The target was a bacterial pseudouridine synthase.

Target sequence: MARYILFHKPYGVLTQFTDPEGRPTLGDYIDLPGVYAAGRLDKDSEGLLLLTDDGQVLHRVTHPRWKLPKTYLVQVEGVPDEAALQKLREGVMVKGKRTAPAAVERLPSPPDLPPRKVRQYHPTPWLRITLREGRKRQVRRMTAAVGHPTLRLVRVAIGPLQLGDLPPGAWRELTEAERKALFRALGLPPDRRSPVKKAGLRRPRRQGRRKPRK

Starting minibinder sequence: DLREEAIEMLQELLEKYDDEEFREYIQYKIQILKKIKDLSDEELREWREDILEYVEEFEEEMEEQ

Computed backbone of the complex, before any changes:
């Protein structure tokens, strides 16, 4: 039976289950065997991770072919003007390849997130950015390219899945509705049965002891 | 076949770099490939492409040091 877990990754936690140097990992928070992160967050990033043992979901959540949107709240250094926001929306050059179009808006006030201290030599407004691709450190590279380095990055949505009020370091199972919505977003049948079904000891289905095979 | 080729590529990458986070990512991908039985050839190619993009980004970070 496949598992589907939402986790709120805290700042400074590695997206892995073990670390030879004893740095904080997912294993310090999640005591479930056999699940893997569907996508990764940088050590210095926070927020929503999906974990599962379902291989199709693991693949499709992270690959841009399925265009699963991922939404971030981003605290940046300095106040971007409208020209900077528009560059982010249209795409910026990162490693010789322009980023795909993105939804970008400046938040009118700081989001209701657990506090974390960042440097405040300048105003540090927040942006909401939605991407349909997931290149490594992409949001940070995008905001830096328009002159507004990222100070704090929190993923708050993966497709239909929302971080909500899940506290940092906490995790929970998807609801049935969330699982169906996720499958629909990934182009999988919403009523798709888990690809791995594990039953306990199965009881015999035969009635009585007289059951010759034909 | 593509599955075995992908695993071989990942094992070579493990030997190329000592970075613990990189190694954990690569080991994770190997474990996934060994456990997932129903990936099509197209899905395997897409997995490979996703991994290579990660490797490219990691290699750029190493050059910045």
């Amino acid at each position: 039976m496949a598992r589907y877990i939402l986790f709120h990754k805290p700042y400074g936690v590695l997206t892995q289950f073990t670390d030879p140097e004893g740095r904080p990992t997912l294993g310090d928070y999640i005591d479930l065997p056999g699940v893997y992160a569907a996508g990764r967050l940088d050590k210095d990033s926070e927020g929503l991770l999906l974990l599962t043992d379902d291989g199709q979901v693991l693949h499709r959540v992270t690959h841009p072919r399925w265009k699963l949107p991922k939404t971030y709240l981003v605290q940046v250094e300095g106040v971007p003007d409208e020209a900077a926001l528009q560059k982010l929306r249209e795409g910026v050059m990162v490693k010789g390849k322009r980023t795909a179009p993105a939804a970008v808006e400046r938040l009118p006030s700081p989001p209701d997130l657990p506090p974390r201290k960042v440097r405040q030599y300048h105003p540090t407004p927040w942006l909401r950015i939605t991407l349909r691709e997931g290149r490594k450190r992409q949001v940070r590279r995008m905001t830096a390219a328009v002159g507004h380095p990222t100070l704090r990055l929190v993923r708050v949505a993966i497709g239909p899945l929302q971080l909500g009020d899940l506290p940092p370091g906490a995790w929970r199972e998807l609801t049935e509705a969330e699982r169906k919505a996720l499958f629909r977003a990934l182009g999988l049948p919403p009523d798709r049965r888990s690809p791995v079904k594990k039953a306990g000891l199965r009881r015999p289905r035969r009635q009585g002891r007289r059951k010759p095979r034909k | 076949d593509l599955r075995e080729e992908a695993i071989e590529m990942l094992q070579e990458l493990l030997e190329k770099y000592d970075d613990e986070e990189f190694r954990e990512y690569i080991q994770y991908k190997i474990q996934i490939l060994k456990k997932i039985k129903d990936l099509s050839d197209e899905e395997l190619r897409e997995w490979r492409e996703d991994i290579l993009e990660y490797v490219e980004e990691f290699e750029e970070e190493m050059e910045e040091q």

All structures and binding changes were computed predictions, not laboratory measurements.

Step 1 made Q31E and E53L in the starting design, the first template (the best design so far). The pair was expected to weaken the complex and was dropped. Binder Q31, in helix 2, had rested against target Y36, while E53, in helix 3, had no steady partner. The variant could not be placed reliably, leaving the cause unclear.

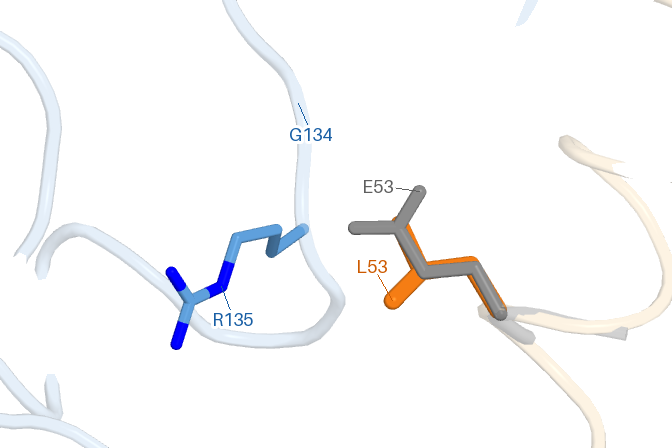
E53L overlaid on the earlier pose near target G134 and R135, with the old side chain gray, the new one orange and target residues blue. These views use one predicted model apiece and draw its polar contacts as dashes; the text goes by what most predictions agree on, which may be fewer bonds.

Step 2 made E46D and D50E in helix 3. Benchmarked against the template, the variant ranked about equally for predicted binding and was not kept. The shorter D46 preserved the hydrogen bond to target H59 and the salt bridge to target R65. Either acid at position 50 only grazed the target.

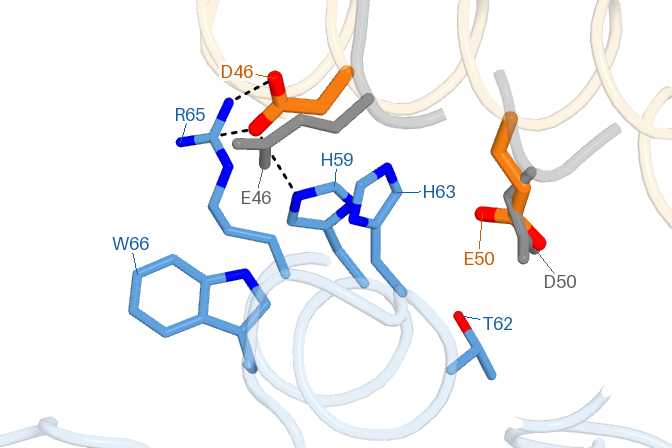
E46D and D50E beside target H59, T62, H63 and R65.

After step 3's E24D, K35H, K37G and E43M, the binder was predicted to bind much more tightly, and it became the template. In helix 2, position 24 traded packing on target Q16 for a salt bridge with target R23. In helix 3, M43 replaced a hydrogen bond to target Q56 with packing against target Q56 and H59, as suits a flexible, nonpolar side chain. H35 still lay against target Y36, and loop residue G37 made little contact. No single edit could be credited.

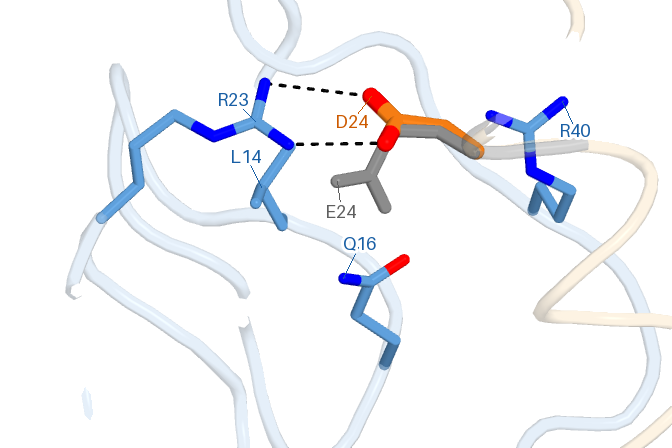
E24D near target Q16 and R23, with the old binder overlaid on the new pose.

Step 4's K34R and E61I were expected to weaken the complex greatly and were discarded. Position 34 had no steady contact either way. In helix 3, isoleucine removed E61's salt bridges to target K136 and R141, and binder E57 and E64 lost theirs too. This wider loss of charge pairing may have been the cost.

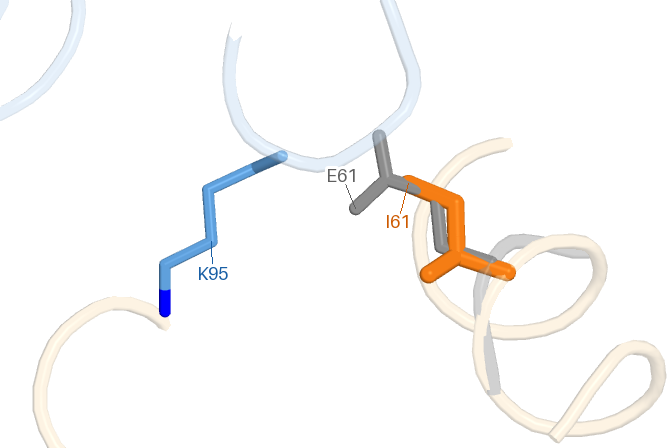
E61I near target K95, with the old binder overlaid on the new pose.

Step 5 made E21F and Y28L in helix 2. The variant ranked far below the template for predicted binding and was dropped. Y28 had hydrogen-bonded to the backbone of target A37 and G39 and packed against them and R40. Leucine has neither the hydroxyl nor the ring for that role. E21 had sat near the like-charged target D42. Without a dependable pose for the variant, blaming Y28L remained an inference.

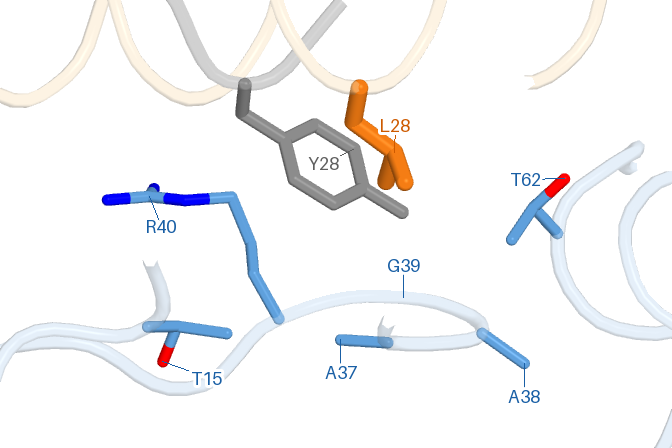
Y28L among target A37, G39 and R40.

After step 6's Q27Y and K29W, both in helix 2, the binder was predicted to bind more tightly, and both edits were carried forward. Q27 had only brushed target Q16, whereas the larger tyrosine packed against it and hydrogen-bonded to target T18. W29 just reached target T62, and binder E21 gained a salt bridge to target R137. The contacts pointed toward Y27, though it was not tested alone.

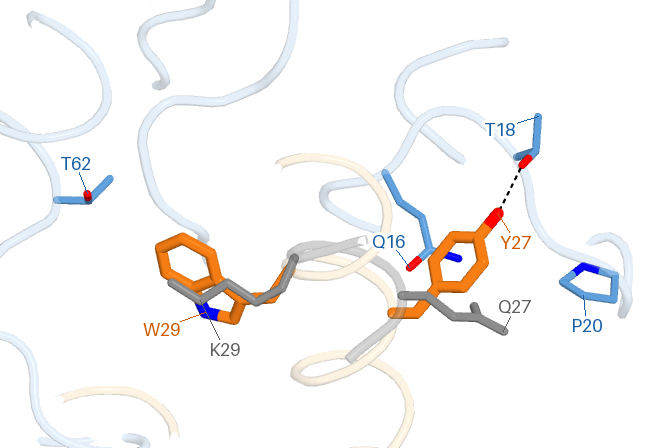
Q27Y and K29W with target Q16, T18 and T62.

Step 7's E21A and Y25N were expected to weaken the complex sharply, so the template stood. Alanine gave up the salt bridge and packing with target R137. N25, in helix 2, still lay against target R40 and added a hydrogen bond to it, but a small amide may have been a poor substitute for a ring against arginine.

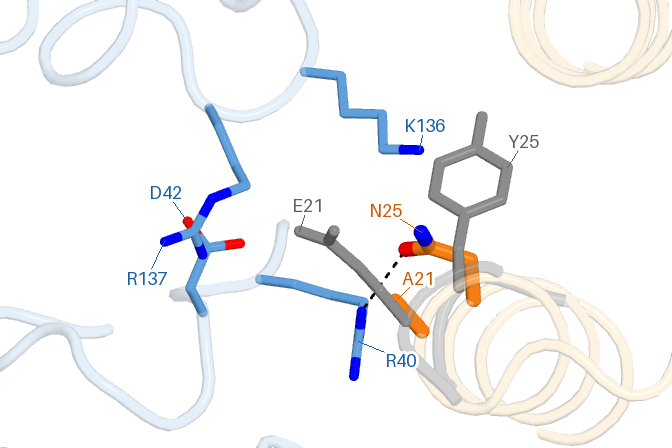
E21A and Y25N with target R40, D42 and R137.

Step 8 made D1E, H35W, E53Q and E64Q. Benchmarked against the template, the variant ranked far lower for predicted binding and was discarded. W35 kept target Y36 and reached target R202 and P204, while position 1 stayed unengaged. Q53 lost a salt bridge to target K97, and Q64 a glancing contact with target K95. Either the added bulk or the loss of acids near lysines could have hurt.

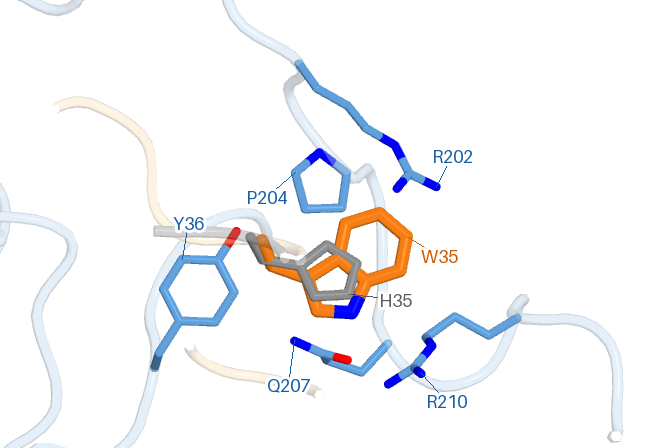
H35W beside target Y36, R202 and P204.

After step 9's Y25M and F58Y, the binder was predicted to bind much more loosely, and neither edit was kept. M25 still met target R40, and either ring at position 58 only skimmed target K136. However, binder E20 lost its hold on target R23 and K43, and binder Y27 its packing on target Q16, suggesting that Y25 helped seat helix 2.

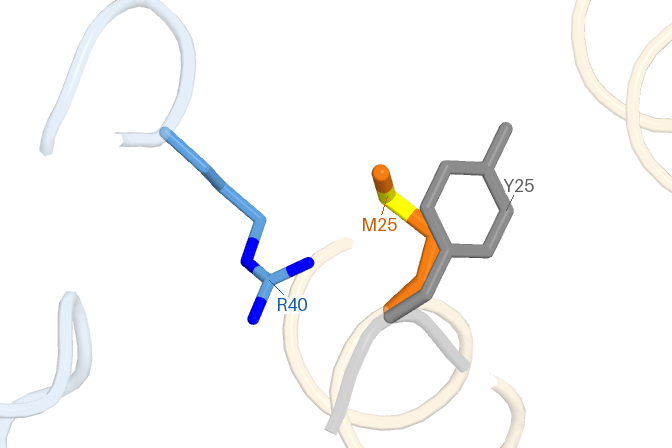
Y25M against target R40.

Step 10's E21D, G37K, W47F and E61W were expected to leave the complex about as strong and were not adopted. D21 paired with target K136 instead of R137, and K37 found no partner. F47, in helix 3, stayed against target L58 and H59 but could not hydrogen-bond to target T62. W61 kept its packing on target K95 without the salt bridges, so these appeared dispensable in this combination.

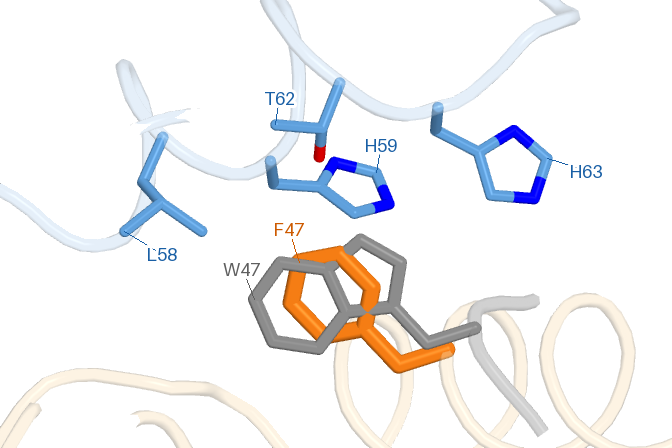
W47F beside target L58, H59 and T62.

Step 11 made Y25W and E57P. The variant ranked far lower than the template for predicted binding and was dropped. W25 remained on target R40, but binder Y27 lost its hydrogen bond to target T18. P57 gave up packing on target K95 and a salt bridge to target R141. Lacking a backbone amide hydrogen, proline may also have distorted helix 3.

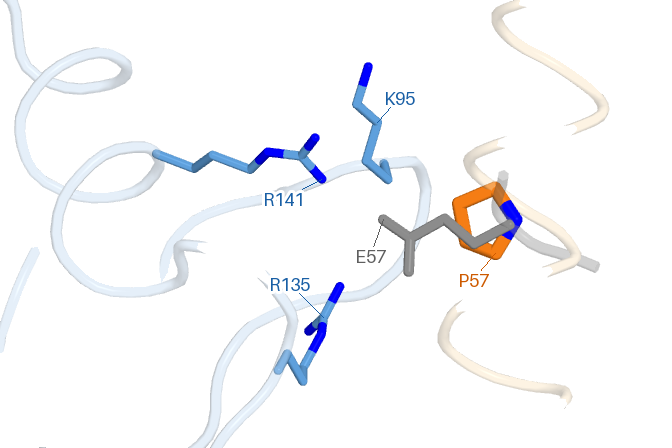
E57P near target K95, R135 and R141.

After step 12's E46Q and E61I, the binder was predicted to bind far more loosely, and the template stayed. Q46 retained hydrogen bonds to target H59 and H63 but lost the salt bridge to target R65. I61 still touched target K95 but formed no salt bridges. Neutralizing both sites together plausibly cost too much attraction to this basic surface.

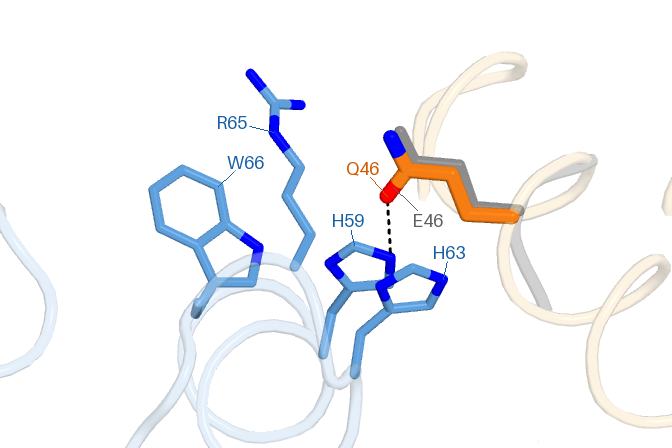
E46Q with target H59, H63 and R65.

Step 13's E46D and D50M were expected to strengthen the complex, and the variant became the template. D46 kept the salt bridge to target R65. Where D50 had leaned on target P64, M50 laid its nonpolar chain against target H63. Since E46D with D50E had changed little in step 2, methionine was the likelier contributor, although the templates differed.

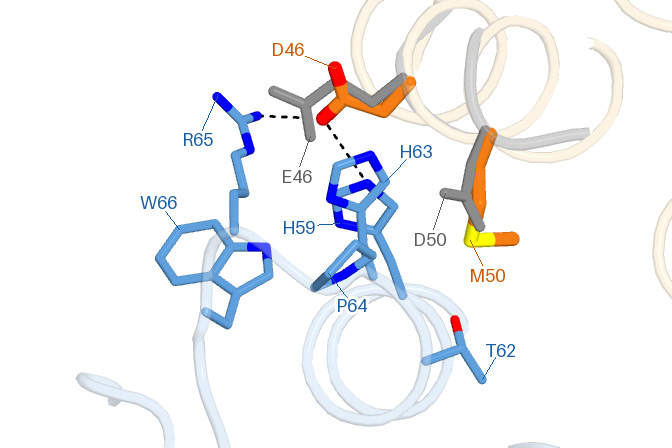
E46D and D50M with target H59, H63, P64 and R65.

Step 14 made W47F and E61V. Benchmarked against the template, the variant ranked about equally for predicted binding and was not kept. F47 lost the hydrogen bond to target T62, and V61 the salt bridges to target K136 and R141, but both kept their packing. Binder E21 picked up target K136, perhaps compensating. The contacts did not clearly explain why this variant fared better than those with E61I.

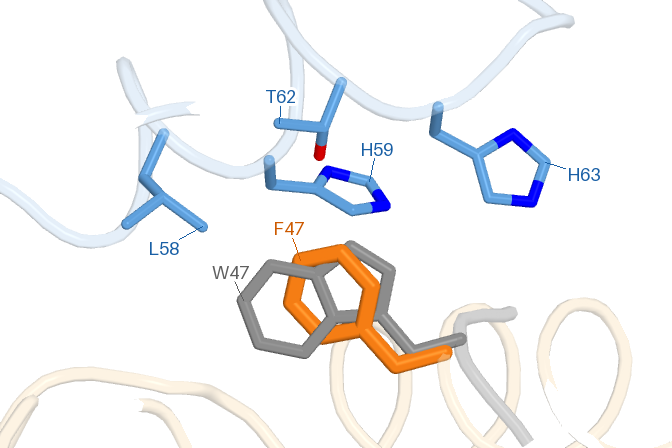
W47F with target L58, H59, T62 and H63.

After step 15's Y28L, K34E, E57W and E61K, the binder was predicted to bind much more loosely, and the edits were discarded. It docked differently, with L28 on target T62, W57 on target H63, P64 and R65, and E34 and K61 unengaged. Losing Y28's hydrogen bonds while replacing two acids that faced target R141 probably undermined the original pose.

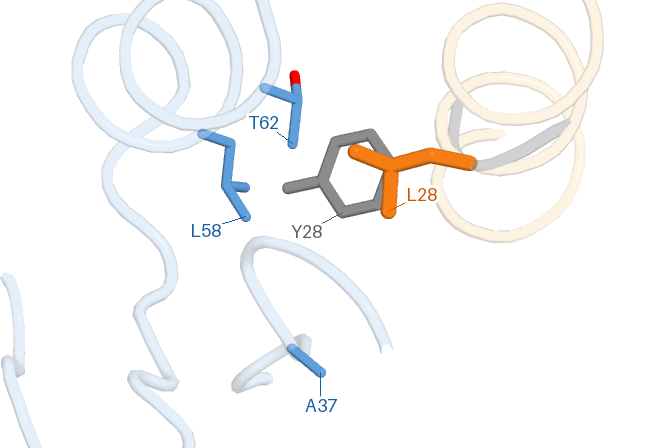
Y28L near target A37, L58 and T62, with the old binder overlaid on the new pose.

Step 16's I36M and W47I were expected to leave binding roughly unchanged and were not adopted. In the loop, M36 matched isoleucine's packing on target Y36, D53 and L58. The smaller I47 lost target L58 and T62 and only grazed H59. Binder W29 now reached target L58, possibly filling in.

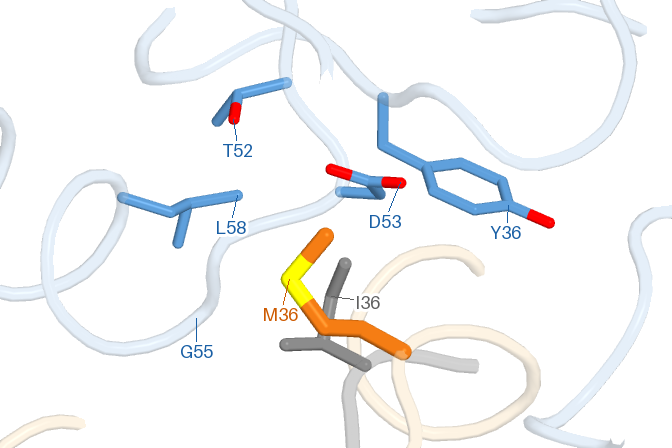
I36M among target Y36, D53 and L58.

The best design came from step 13 and ranked far above the start for predicted binding. It carried E24D, Q27Y, K29W, K35H, K37G, E43M, E46D and D50M.

Final sequence: DLREEAIEMLQELLEKYDDEEFRDYIYYWIQILKHIGDLSDEMLRDWREMILEYVEEFEEEMEEQ

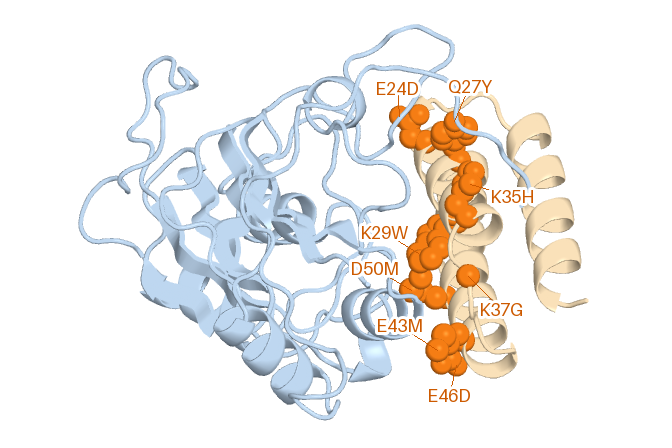
The final complex, with the target pale blue, the binder pale orange and side chains changed from the start as orange spheres.

In helix 2, the predictions favored tyrosines: Y28 against the backbone of target A37 and G39, Y25 on target R40, and Y27 at target Q16 and T18. They also favored nonpolar side chains at binder positions 32, 36, 43 and 50, covering target Y36, L58, H59 and H63. Around these, acids suited the basic surface: binder 20 and 24 at target R23, binder 46 at target R65, and binder 57, 61 and 64 near target K95, K136 and R141.

Position 47 tolerated smaller hydrophobic residues, and position 61 tolerated valine or tryptophan alongside W47F. The predictions argued against replacing Y25 or Y28, putting proline in helix 3, placing isoleucine or lysine at 61, or removing several interface acids together, although every such lesson came from combined edits.